# Varying a nanobody against a DUF6972 protein

The target is a DUF6972 domain-containing protein from Cyanobacteriota.

Target sequence: MSGIDRKIILDPRHIAKHLPETPQVQRLLRRGRSAHVFNNAAIMEKVTQAIVEKGEFTGVIRGYERYGLYFAESIGYRINPEDGLSTPLFYGEVKIDAENRYHVIPRTRPSQE

Starting nanobody, numbered sequentially along the chain: QVQLVESGGGLVQAGGSLRLSCAASGRTSSINAMGWFRRAPGKEREFVATILLRFNFAFYTDSVKGRFTISRDHAKNTVSLQMNSLRPEDTAVYYCAAMVSPGSVKDESSYDYWGQGTRVTVSA

In silico complex, binder last:
């Protein structure tokens, strides 16, 4: 496990759509899109720290370097826009752009092409 | 555990309005969704409306869209159903329900706690 060994800066533009009780999540659901949300902001922060320290690099996909980890307990959930069904998520992924700005997403598995 | 108490049912003429309320008490921090089902005479209980509390996002059965509005009062752990443009086919016992475990909001088996019901009668 290598982690992220350079300075990275949080990109605030992508935080709200991955936190519960935000207008951004409501907009995703209203448009028929699934929402991927962390259990809360504290879990988002803990997941980020764990990935910075020991995340596994999984590639560069759609312009982002991606690092991730599987977690033993659910870190968040995916919401089905048709019926509100919540599915637990166990994978965290930090995405880093070309300007070293990052954000973190809860997922089922690492991003793929 | 969780207790749910409905209020606001009654008799109303077609075209009229009623507002139902459901107050939750007990271990309410574990509730993910609260909503309403109804049972009309001779029919199975059916989904009406539910709000996802953490997202303030509502789902409705098709026959009530545009006429019913579900809302929450954060300060009171209360969910309300504003029913406008009422029709005789809205006549039913309305049940408040709360979901703790993950599940579909439209499936009554997803709800862990139920109120006793409040009767709504819509006369022609």

All structures and outcomes here are computed predictions, and none has been measured in a laboratory.

## 1. V105S

The V105S mutant is predicted to bind far worse than the starting nanobody, which remains the parent sequence. In the binder's CDR3 loop, V105 rests against target D83, and their backbones share a hydrogen bond. With serine, the binder cannot be placed reliably. Serine has the same backbone groups, so the likely loss is valine's nonpolar bulk or its influence on loop shape.

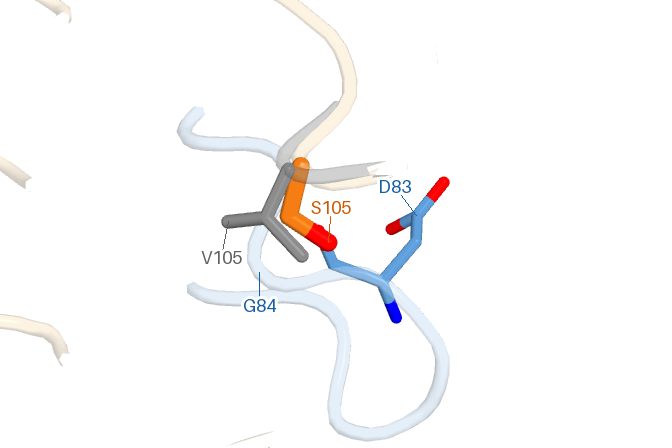
V105S overlaid on the parent pose near target D83 and G84, with the old side chain gray, the new one orange and target residues blue. These views use one predicted model apiece and draw its polar contacts as dashes; the text follows the consensus of the predictions, so the two can differ.

## 2. G103Y

Swapping in tyrosine with G103Y makes predicted binding much worse. This CDR3 glycine only grazes target D83, G84 and L85, and the mutant has no dependable pose. There may be too little room for a ring, or the loop may need glycine's unusual backbone freedom.

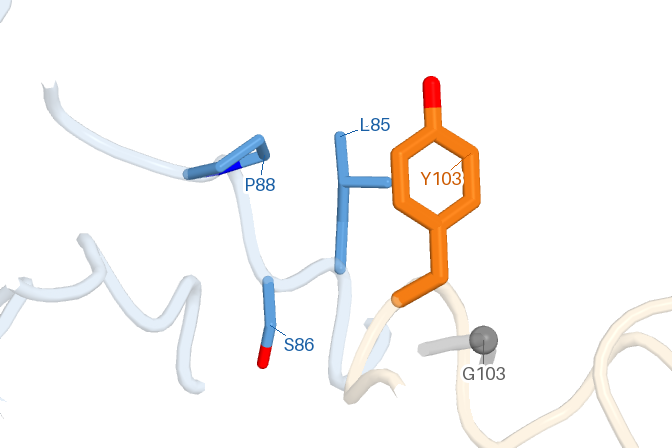
G103Y with target L85, S86 and P88.

## 3. R54Y

With R54Y, the nanobody is predicted to bind far worse. R54, in CDR2, makes a backbone-to-backbone hydrogen bond with target E21, while its side chain bonds to the backbone of target N39. The tyrosine mutant's placement is uncertain, perhaps because a rigid, neutral ring cannot reproduce arginine's flexible reach and multiple hydrogen-bond donors.

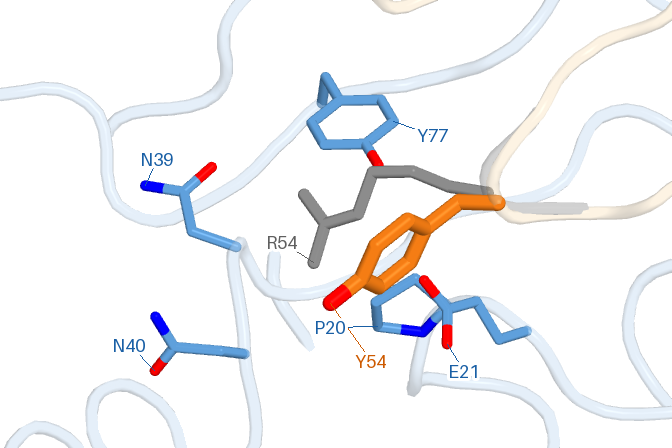
R54Y on the parent pose, among target P20, E21, N39, N40 and Y77.

## 4. R54K/S104D

The double mutant R54K/S104D is predicted to bind much worse, and no trustworthy complex emerges. Lysine keeps the positive charge but lacks the guanidinium group that reaches target N39. In CDR3, S104 touches and hydrogen-bonds to target D83, so aspartate there could bring two negative charges together. Either swap, or both, could be responsible.

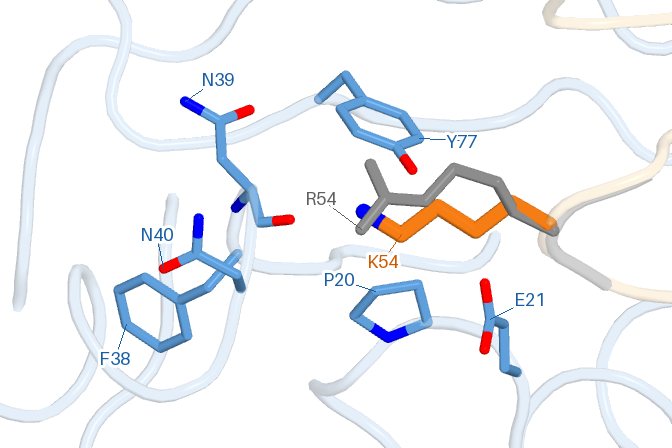
R54K on the parent pose, near target E21, F38, N39 and Y77.

## 5. F59H/V105Y

Together, F59H/V105Y give far worse predicted binding. The binder's F59, in CDR2, lies against target E82, D83 and G84, the same stretch that V105 meets. Histidine makes one contact residue smaller and more polar, while tyrosine makes the other much bulkier. The mutant's pose is unresolved, and the two effects cannot be separated.

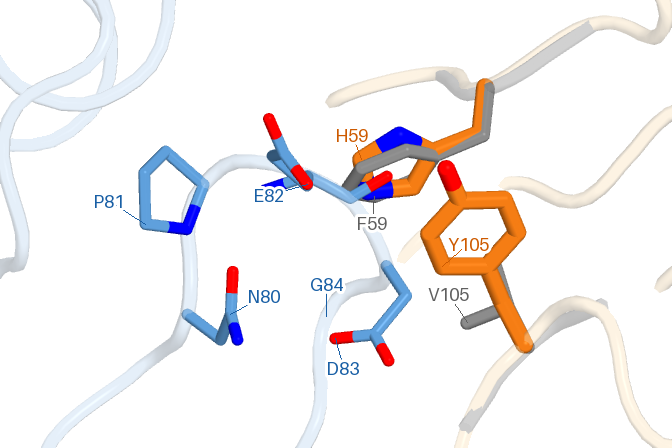
F59H/V105Y on the parent pose, beside target N80 through G84.

## 6. V105T

V105T is predicted to bind far worse than the parent sequence. Threonine nearly matches valine's branched shape, with a hydroxyl replacing one methyl, yet the contact with target D83 can no longer be modelled with confidence. Taken with the serine result, this suggests that the position needs nonpolar character as well as the appropriate shape.

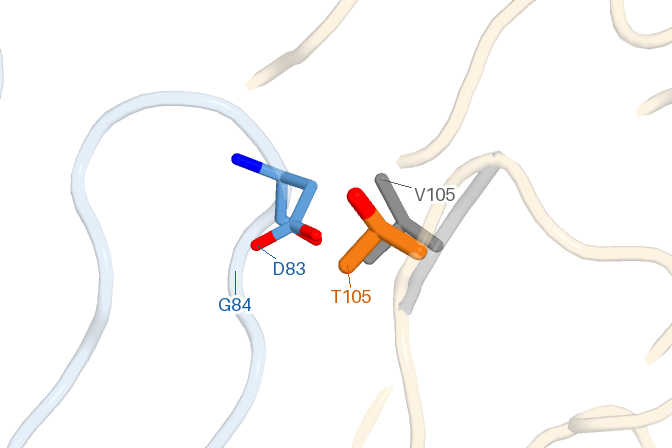
V105T on the parent pose, next to target D83 and G84.

## 7. R54K/S104P

Predicted binding is much worse for R54K/S104P, which has no reliable docked position. Proline removes the hydroxyl and backbone NH that serine can offer target D83, and it constrains CDR3. Because lysine again replaces the arginine that bonds to target N39, the loss cannot be assigned to proline alone.

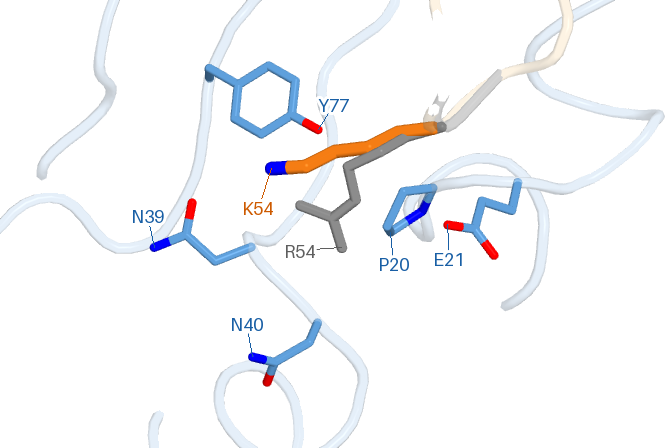
R54K on the parent pose, with target P20, E21, N39, N40 and Y77.

## 8. F59Y

The F59Y mutant is predicted to bind far worse. Only a hydroxyl is added to the ring that lies along target E82, D83 and G84, but the whole arrangement becomes uncertain. That group may crowd the target or be shielded from water without finding a hydrogen-bond partner.

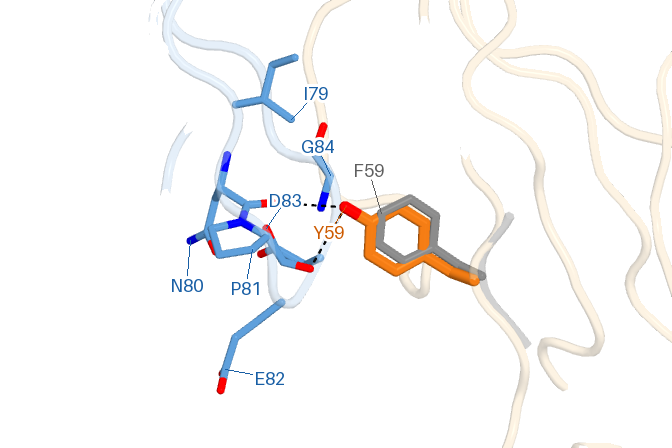
F59Y beside target I79 through G84.

## 9. F59N

F59N is also predicted to bind much worse, so the starting nanobody is still the parent sequence. Asparagine removes the broad face that meets target E82 through G84, and no convincing pose remains. Histidine, tyrosine and asparagine are all more polar than phenylalanine, which suggests a preference for a plain hydrophobic ring.

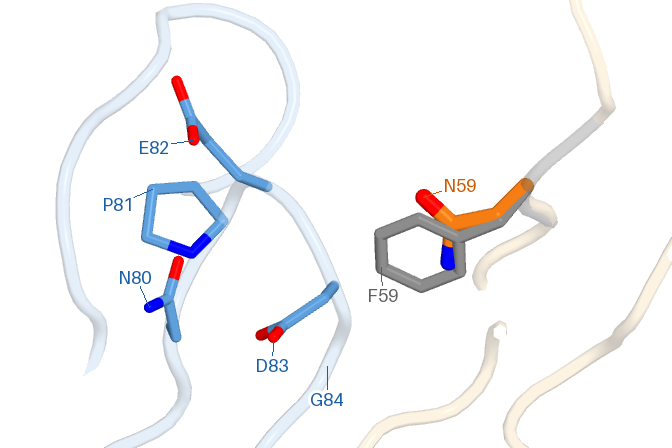
F59N on the parent pose, alongside target N80 through G84.

## 10. F57Y/D112S

The pair F57Y/D112S is predicted to bind better, and both swaps pass into the parent sequence. In CDR2, F57 leans on Q26, L29 and R30 of a target helix. Tyrosine preserves those contacts and adds a hydrogen bond to the backbone of R30, so here the extra hydroxyl has a partner.

Binder position 112, in CDR3, makes no consistent target contact as either aspartate or serine. The new hydrogen bond is a plausible explanation, but neither swap is tested alone, and removing a negative charge could help indirectly.

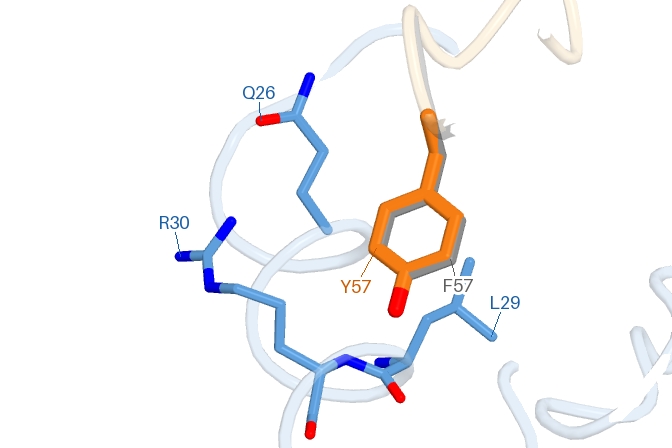
F57Y with target Q26, L29 and R30.

## 11. K106Y

Against the new parent sequence, K106Y is predicted to bind far worse. The CDR3 lysine hydrogen-bonds to the backbone of target E82 and lies against D83, whereas the mutant cannot be positioned with confidence. A flexible, positive side chain probably suits this acidic loop better than a neutral ring does.

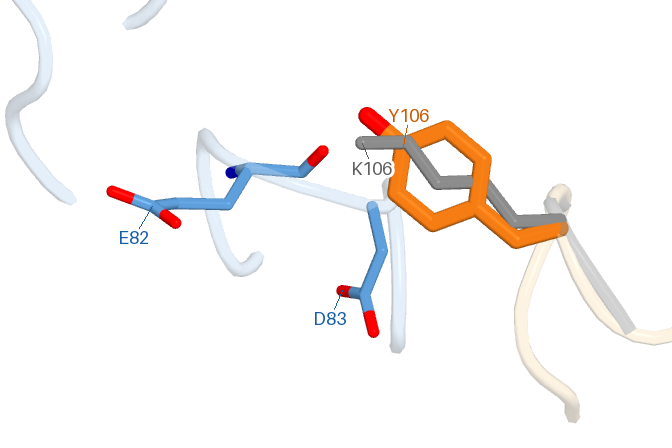
K106Y on the parent pose, by target E82 and D83.

## 12. K106S

K106S likewise makes predicted binding much worse. Its contacts are uncertain, but serine is probably too short to replace lysine's bond to target E82. Since both a large and a small neutral residue fare badly, the loss of lysine's charge and reach is a likelier cause than crowding.

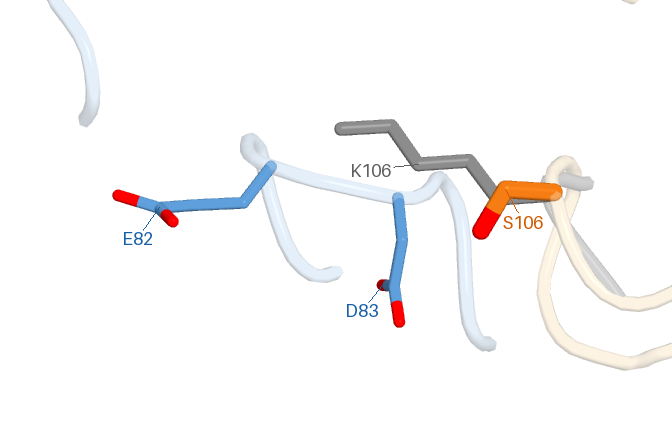
K106S on the parent pose, by target E82 and D83.

## 13. G103S

The G103S mutant is predicted to bind worse and is not kept. Serine brushes target D83, G84 and L85 as lightly as glycine does, so the contacts do not explain the drop. A CDR3 conformation that favors glycine would fit both this result and the tyrosine one.

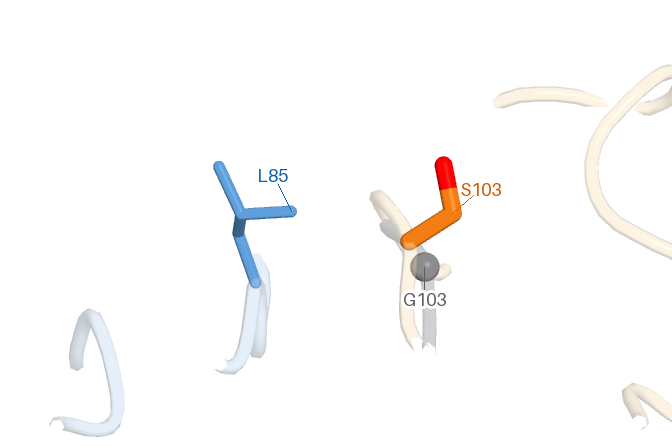
G103S near target L85.

## 14. F55E

With F55E, predicted binding is worse, and the parent sequence stays. In CDR2, F55 sits against a largely hydrophobic patch of target P20, V25, V37, Y77 and I79, and its backbone hydrogen-bonds to target Q26. Glutamate forms a hydrogen bond to Y77 and still touches I79, but loses the other contacts. The new bond apparently cannot repay the lost packing and the cost of placing a charge in nonpolar surroundings.

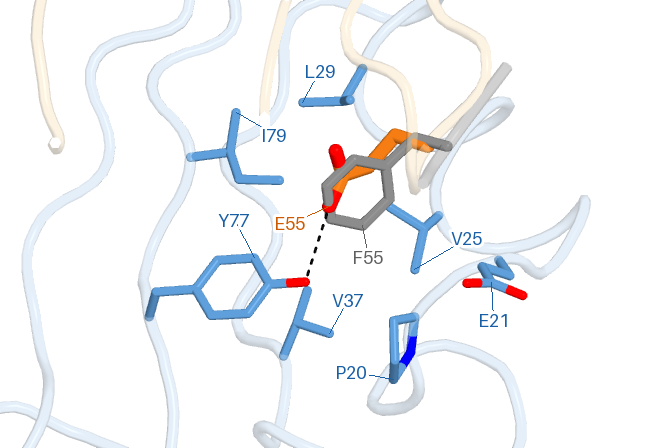
F55E among target P20, V25, V37, Y77 and I79.

## 15. F55V

F55V is predicted to bind far better and becomes the parent sequence. Valine gives up phenylalanine's contacts with target V37 and Y77, but keeps those with P20, V25 and I79, along with the backbone bond to Q26.

Neighboring contacts also shift. Binder R54 loses its bond to target N39 and settles against target Y77, while binder F59 gains contact with target P81. A smaller side chain that is still hydrophobic may let CDR2 as a whole fit better, even though the residue itself touches less.

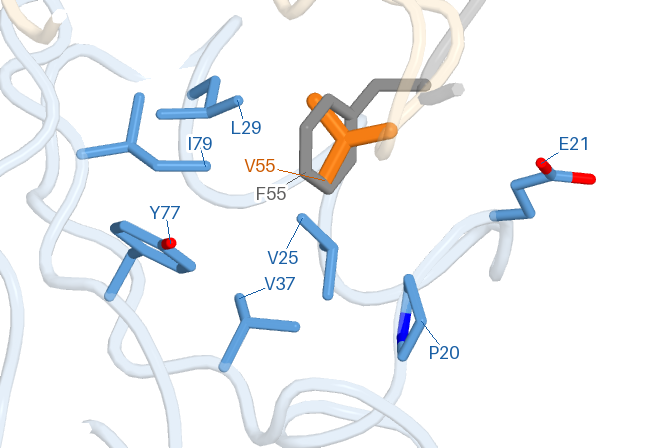
F55V among target P20, V25, V37, Y77 and I79.

## 16. R54K

On its own, R54K is predicted to bind far worse and is dropped. Arginine now rests against target Y77, and lysine leaves the binder without a credible pose. Positive charge alone therefore seems insufficient. As tyrosine also fares badly here, the position may need arginine's combination of length, charge and a flat guanidinium group. R54K might also account for the earlier double mutants, leaving the effects of the S104 swaps unknown.

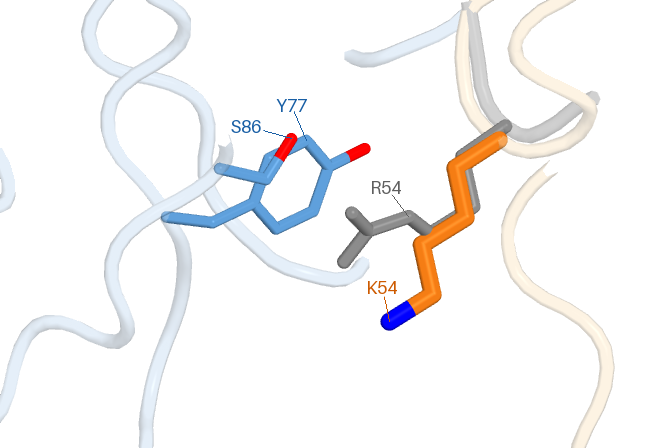
R54K with target Y77 and S86.

## What the target wants from a binder

The best design overall carries F55V/F57Y/D112S. It is predicted to bind far better than the start, with moderate confidence in the modelled interface.

Final sequence: QVQLVESGGGLVQAGGSLRLSCAASGRTSSINAMGWFRRAPGKEREFVATILLRVNYAFYTDSVKGRFTISRDHAKNTVSLQMNSLRPEDTAVYYCAAMVSPGSVKDESSYSYWGQGTRVTVSA

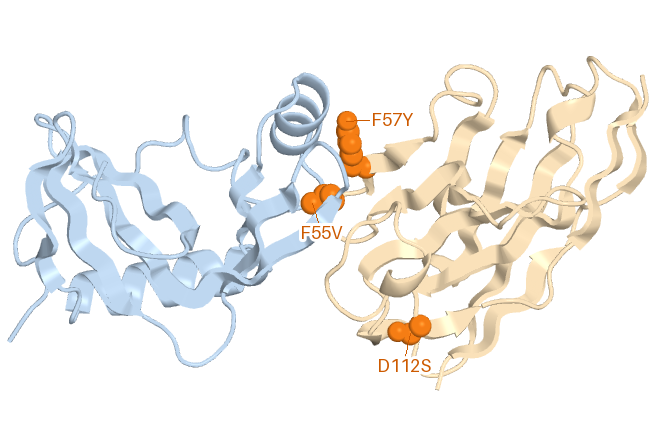
The final complex, with the target pale blue, the binder pale orange and side chains that differ from the start as orange spheres.

Around the target's helix and hydrophobic patch, the predictions favor compact, nonpolar valine at binder position 55 and arginine at 54, against target Y77. An aromatic ring at binder position 57 covers target Q26, L29 and R30, with tyrosine favored in combination with D112S. The model also shows a bond from the backbone of binder N56 to target Q26 and a salt bridge from framework R72 to target E21, though no swap tests either.

Along target P81 through G84, the predictions favor a binder with phenylalanine at 59, glycine at 103, valine at 105 and lysine at 106. Binder S104 hydrogen-bonds to target D83, but its separate importance is unresolved.

They argue against polar groups at binder positions 59 and 105, added bulk at 103, a negative charge at 55 and neutral replacements at 106. Even the conservative-looking R54K, F59Y and V105T carry large predicted costs.